# Fitting a helical minibinder to MinC

A tryptophan on a surface loop offers its broad ring to the binder at this site on MinC, a probable septum site-determining protein from Alicyclobacillaceae. Nearby lie a hydrophobic strand surface, acidic side chains and a leucine-bearing helix.

Target sequence: MGHQTGCETLRTRTPVTIKGIRDGLVFILHDECSLDEILEDLEEKVNGTHRQLLAGPIIKVTIQTGGRKFSAEQEAKVRKKLSSHGNLIIQEFQSAWDAMIQLPKPSQRVHYGTVRSGQVIEHDGDVVVIGDINPGGQVLATGDIFVMGTLRGMAHAGCKGNEEAVIAAVFFQPSQLRIHDVISRAPDTGETQPLETEMEFAYLRERQMAVDKLSHLYSIRARD

Starting binder, three helices in 63 residues: MSERARAIIRYLERERDAEIASILLLRLMKAIYQGRVEEEDAEPLTDALVRVRRRQYEEIRRR

Predicted complex (target, then binder):
Amino acid sequence: MGHQTGCETLRTRTPVTIKGIRDGLVFILHDECSLDEILEDLEEKVNGTHRQLLAGPIIKVTIQTGGRKFSAEQEAKVRKKLSSHGNLIIQEFQSAWDAMIQLPKPSQRVHYGTVRSGQVIEHDGDVVVIGDINPGGQVLATGDIFVMGTLRGMAHAGCKGNEEAVIAAVFFQPSQLRIHDVISRAPDTGETQPLETEMEFAYLRERQMAVDKLSHLYSIRARD
Amino acid sequence: MSERARAIIRYLERERDAEIASILLLRLMKAIYQGRVEEEDAEPLTDALVRVRRRQYEEIRRR
């Protein structure tokens, strides 16, 4: 019986809230409800309780998803539910991520698996490794390098001149780090792991390599 | 902490797809590093990032 019945049990919100704004309607898809619950409520509202509100020549619709980021497939399901009303024009999907994180769209390569000895991964953009970089493995990126595991090989971020590139890893034991043209070799140790995973990142400060814990990011941002 | 940060933390802690979670965590880390989050949100978001990343890493290693 591990079913979650959602909004009835909590009684805090309905899955979909529709609000009027000056330039159209906002559909709030509450992020504590499952997509299936949202789709059912959309159907009920669009064809029933809110039908009069949705009647008209042209209605611009913005979809707000809260803290949830929908995939393109999930967005298509929502679009399909609303498409029976040809006068609804969905302008965009907005999430809290969009309002908080406005990044230039970087070219990203996601490598799933371990970068083994003798293997070289090179990309014009950012590289994310979901796995480890073993001794003798190498990753080169013109942007940032993020290792979701243990970095024991070589990582070269910003390899075409980007001095603001960073290298992040769950655990740092690199044989070599390089950002732009600044090189740093770990002397020897990285011993007696496994340390508690200490999410660290390397960056350049005044043309020198620095490594800090991820938990100290807020202090780096506020530094004078 | 703002309502936006609270919503982000709640959703991030619930995301089960490793690739999606990693992309969201990466974007969050860069936003914090680049000073693009509200001052009152930076520490709570950083703390959540660390918690989720550690949990995800441990789950991946058990695979």

Every structure and binding verdict here comes from computation, not experiment. Each variant is made from the running best and compared with it.

## Around the tryptophan loop

What does Arg27Ile do in the binder's second helix? The modelled interface deteriorates. Arg27 rests against the target's Ile101, so another isoleucine might seem a natural partner, but the variant cannot be placed reliably on the target. Arginine's long reach may matter, though that is uncertain without a dependable structure.

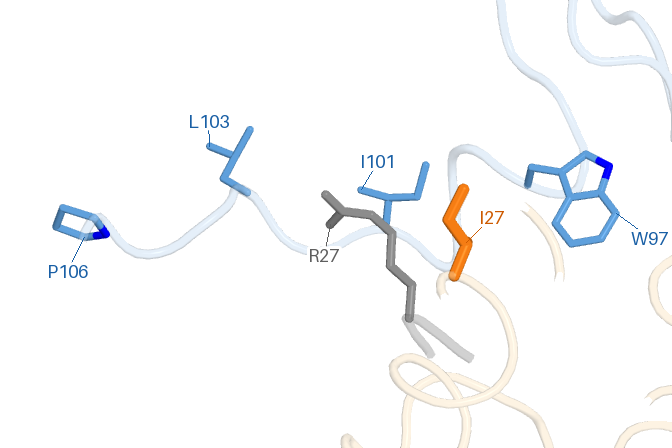
Arg27Ile near the target's Trp97, Ile101 and Leu103, with the old side chain gray, the new one orange and target residues blue. In every panel, a dashed line is a polar contact in that particular model; some don't hold up in repeat predictions, and the text doesn't count them.

How does Ile8Met fare in the first helix? It is inferior by the score. Ile8 nestles against the target's Ala96, Trp97 and Met100, whereas the methionine variant finds no trustworthy binding position. A compact, branched side chain may suit this patch better than a flexible one. The starting design remains the running best.

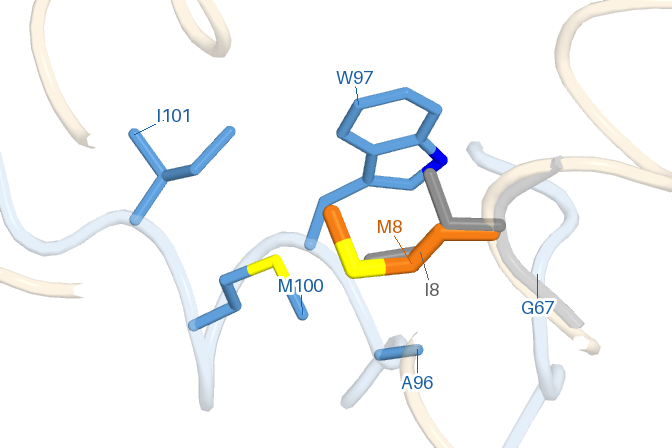
Ile8Met, laid onto the earlier design's pose, beside the target's Ala96, Trp97 and Met100.

## The middle helix and its neighbors

What happens with Met29Leu in the second helix? The modelled interface improves greatly. Met29 touches the target's Phe146, Ala168 and Leu214; leucine keeps Leu214 and trades the others for Leu217. The binder's Leu26 also gains the target's Asp126 and Asp144, and its Ile23 reaches Val110, although a salt bridge and a Met100 contact disappear elsewhere. The shorter side chain probably lets the helix settle more snugly. This variant becomes the running best.

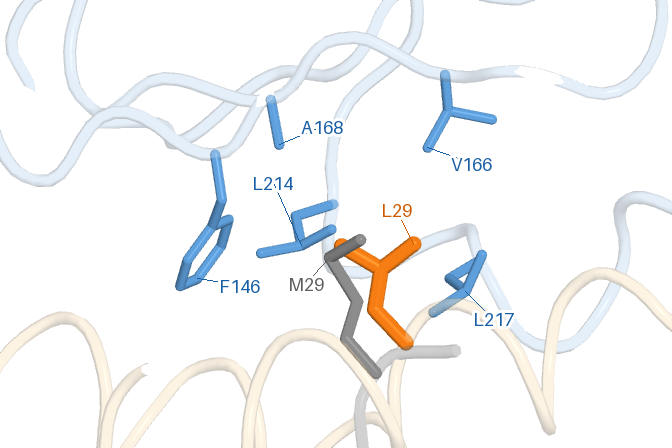
Met29Leu among the target's Phe146, Ala168, Leu214 and Leu217.

And Leu26Lys, one turn away? The result is inferior by the score. Leu26 lies against the target's Asp126, Asp144 and Phe146. Lysine forms a salt bridge with Asp126 and reaches Gln108 and Val128, but leaves Asp144, while the binder's Tyr33 loses Ile220 and Ala222. The charge pair may not repay the cost of shielding lysine from water.

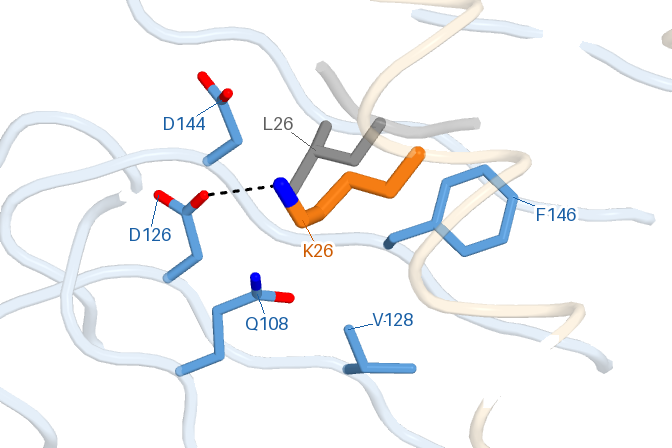
Leu26Lys with the target's Asp126, Val128, Asp144 and Phe146.

Does Tyr11Ala + Arg14Glu change matters in the first helix? The modelled interface is essentially unchanged. Tyr11 touches the target's Gly67 and Trp97, and Arg14 forms a salt bridge with Asp31; neither replacement keeps a stable contact. These interactions seem dispensable, or are offset by the binder's Ser22 meeting Phe146. The pair is not kept.

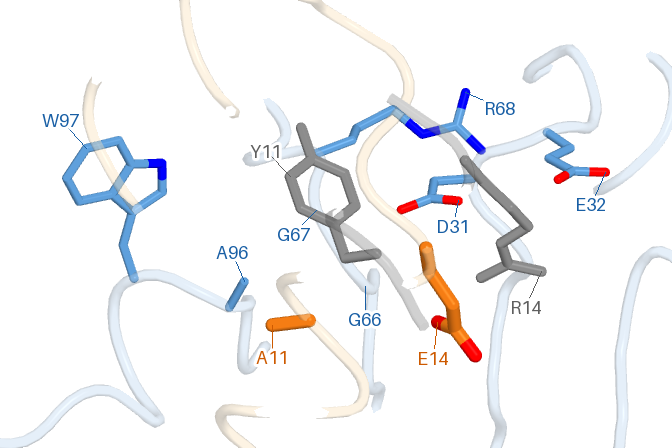
Tyr11Ala + Arg14Glu near the target's Asp31, Gly67 and Trp97.

What follows from Ile32Asn, late in the second helix? The modelled interface deteriorates sharply. Asparagine still meets the target's Leu217, as isoleucine does, and adds a hydrogen bond to Arg221. However, the binder's Leu29 loses Leu214, and its Lys30 loses a hydrogen bond to the Glu164 backbone. A polar amide is probably poor cover for Leu217.

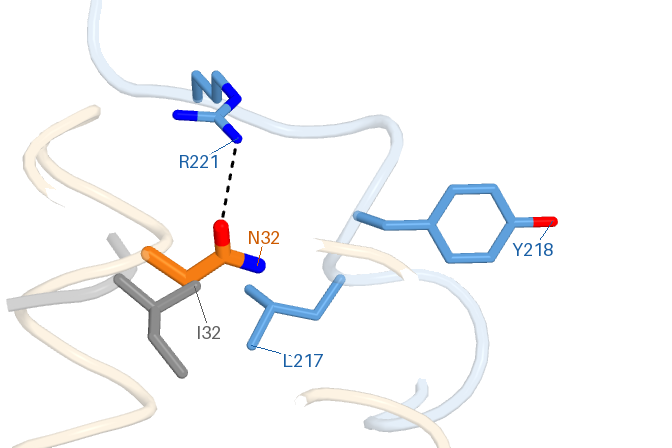
Ile32Asn beside the target's Leu217, Tyr218 and Arg221.

Where does Leu26Lys + Tyr33Leu land? It is far inferior by the score. Lys26 again pairs with the target's Asp126. Tyr33 spans Val166, Tyr203, Leu217 and Ile220 through Ala222, with a backbone hydrogen bond to Ala222; leucine reaches only Phe201, Tyr203 and Leu217. Since Leu26Lys alone costs less, Leu33 appears to add harm, at least alongside that lysine.

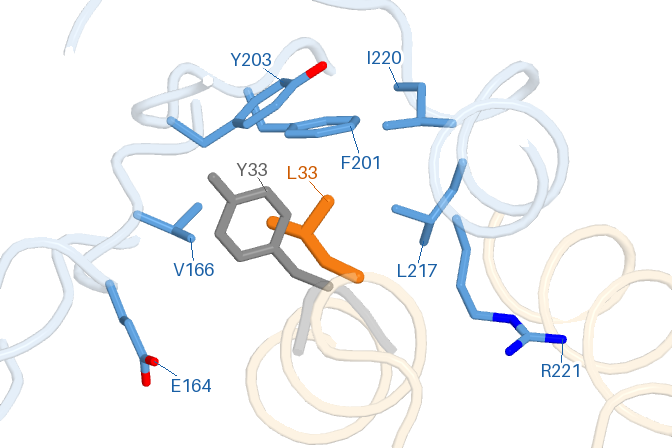
Tyr33Leu among the target's Val166, Phe201, Tyr203, Leu217 and Ile220.

What about Ile23Thr, earlier in the same helix? The score stays about level. Isoleucine touches the target's Gln108 and Val110, while the smaller, more polar threonine keeps only Gln108. This contact with Val110 apparently contributes little, and the running best keeps Ile23.

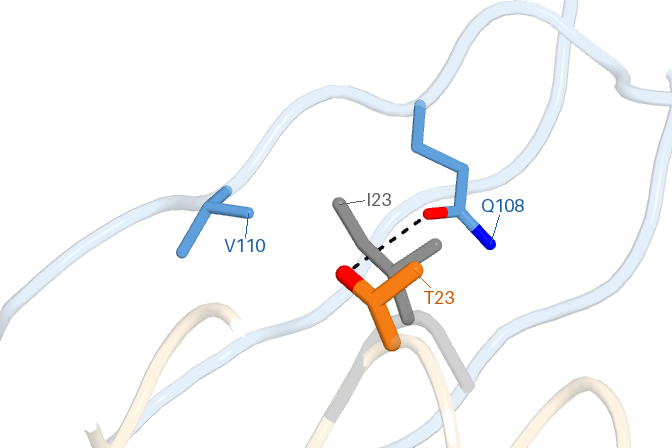
Ile23Thr next to the target's Gln108 and Val110.

How does the second helix take Leu26Phe + Ala31Val? The modelled interface deteriorates badly. Phenylalanine has the same target partners as leucine: Asp126, Asp144 and Phe146. Ala31 grazes Met100 and Leu103, while valine has no lasting contact. The binder's Leu25 loses Phe146, and its Leu29 loses Leu217. The ring may crowd the interface, or valine may strain the helix; the pair leaves this unresolved.

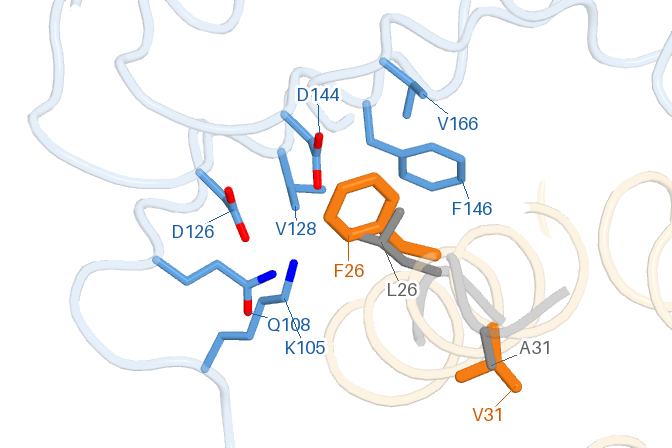
Leu26Phe + Ala31Val with the target's Asp126, Asp144 and Phe146.

What comes of Glu19Met + Leu29Tyr, also in this helix? This variant is much inferior by the score. Methionine keeps the target's Val110 but gives up Glu19's contact and hydrogen bond with Tyr112. Tyrosine adds Val166 and Phe201 to Leu29's partners, yet the binder's Leu26, Lys30 and Tyr33 each lose an interaction. Excess bulk at position 29 is plausible, but neither mutation can be blamed alone. Only Met29Leu is carried forward so far.

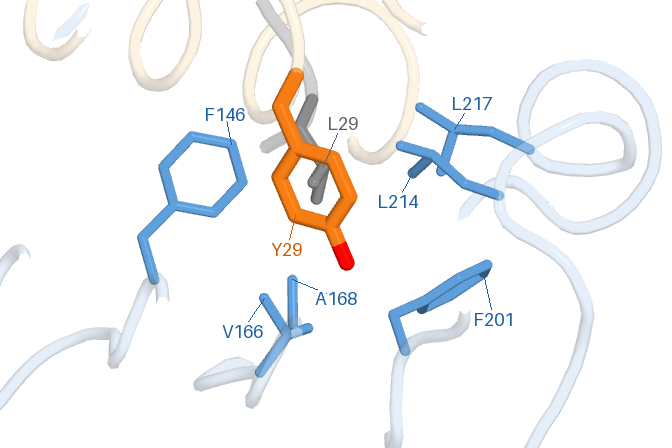
Leu29Tyr among the target's Val166, Phe201, Leu214 and Leu217.

## Along Met148 and the Leu214–Tyr218 helix

What is the effect of Gln56His in the binder's third helix? The modelled interface improves. Glutamine leans on the target's Met148, which histidine only brushes, so the local contact does not explain the gain. Elsewhere, the binder's Glu19 gains a hydrogen bond to Tyr112 and its Ser22 meets Phe146, perhaps reflecting a small shift in seating. His56 joins Leu29 in the running best.

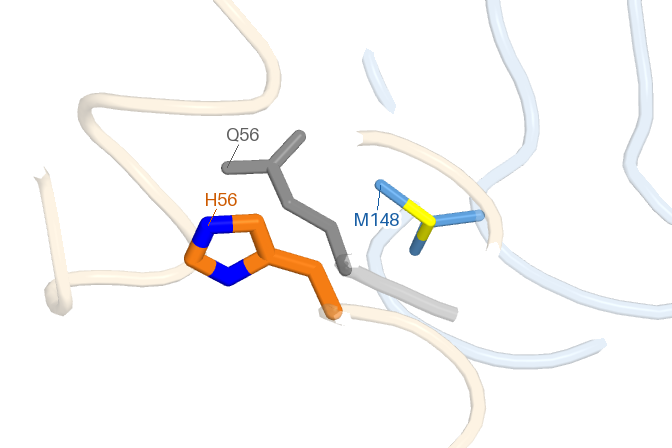
Gln56His beside the target's Met148.

How does Ile32Glu compare, back in the second helix? It comes out inferior by the score. Glutamate still touches the target's Leu217, but the binder's Leu29 and Tyr33 both lose that residue, and Tyr33 also loses Arg221. Together with the asparagine result, this suggests that position 32 needs a nonpolar side chain.

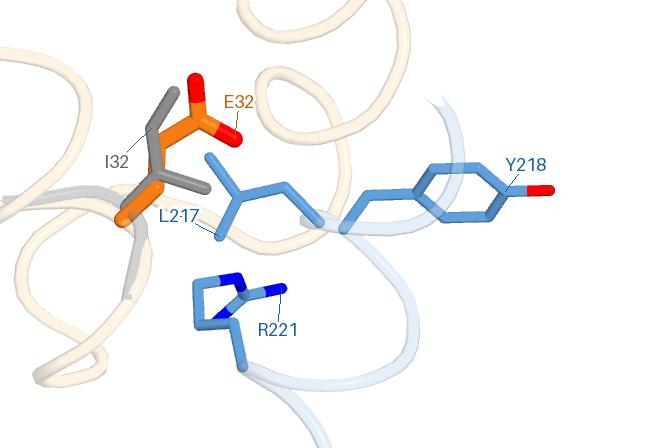
Ile32Glu near the target's Leu217 and Arg221.

What does Val37His + Arg53Met bring? The variant is superior by the score. In the binder's loop, both valine and histidine merely skim the target's Met100. In its third helix, Arg53 lies against the target's Phe146, Met148, Val170 and Leu214 and hydrogen-bonds to the Ala169 backbone. Methionine gives up that bond, keeps those neighbors and adds close contact with Ala169 and Met199. An uncharged chain plausibly suits this greasy pocket, although its contribution is not isolated. Both mutations enter the running best.

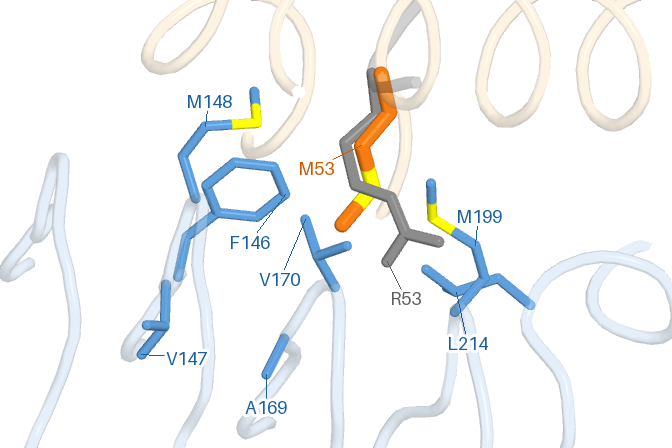
Arg53Met among the target's Phe146, Met148, Val170, Met199 and Leu214.

Does Tyr33Met alter the picture at the end of the second helix? The modelled interface holds steady. Methionine keeps the target's Phe201, Tyr203 and Leu217 but loses Val166, Ile220 and Ala222, including the backbone hydrogen bond. Tyrosine's wider reach therefore seems optional here. Leu33 has the same partners as Met33, so those contacts alone cannot explain the earlier decline. Tyr33 stays.

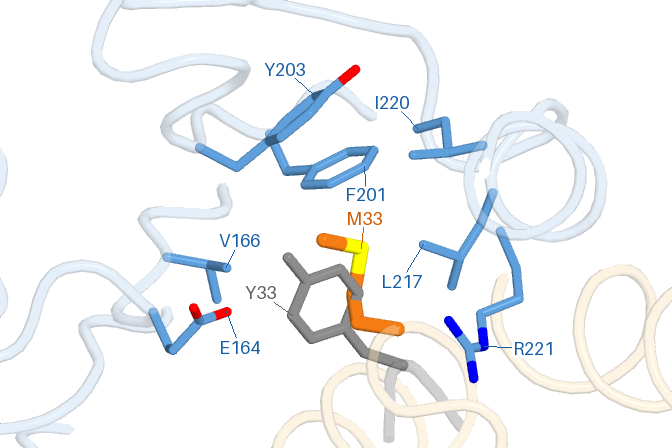
Tyr33Met with the target's Phe201, Tyr203, Leu217 and Ile220.

And Glu43Tyr in the third helix? By the score, little changes. Glutamate and tyrosine both rest against the target's Tyr218, and pairing the aromatic rings brings no evident benefit. The running best retains Glu43.

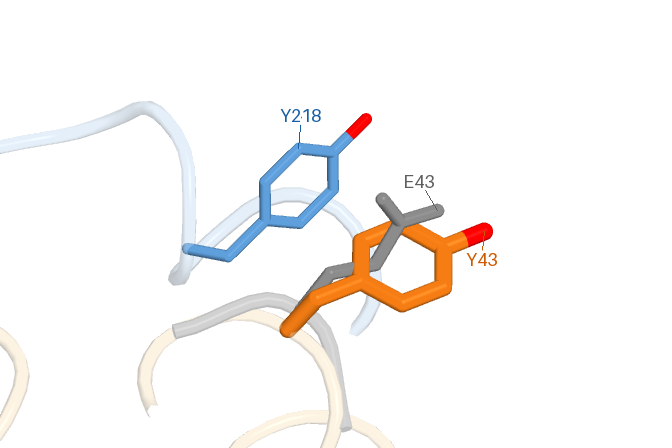
Glu43Tyr against the target's Tyr218.

## What MinC wants from a binder

The overall best design carries Met29Leu + Val37His + Arg53Met + Gln56His. Its interface is predicted with confidence and is far superior to the starting one by the score.

Final binder: MSERARAIIRYLERERDAEIASILLLRLLKAIYQGRHEEEDAEPLTDALVRVMRRHYEEIRRR

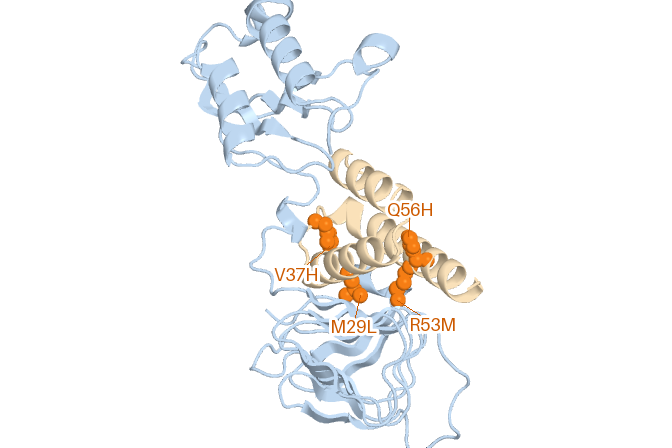
The final complex, with the target pale blue, the binder pale orange and the side chains that differ from the start as orange spheres.

The predictions favor a hydrophobic core of moderately sized side chains. On the binder, that means leucine at 29 and isoleucine at 32 against the target's Leu214–Leu217 surface, leucine at 26 over Phe146, and isoleucine at 8 beside Trp97. They also favor keeping Arg27 against the target's Ile101, adopting His56, and placing Met53 in the pocket by Met148 and Val170, an improvement seen only together with His37.

Binder position 33 accepts tyrosine or methionine, while positions 11, 14, 23 and 43 tolerate the changes tried. The models argue against polar residues at 32, lysine at 26, methionine at 8 and isoleucine at 27, and more tentatively against aromatic bulk at 26 or 29. Where a new salt bridge or hydrogen bond comes at the expense of a well-fitted nonpolar side chain, the predictions favor keeping that side chain.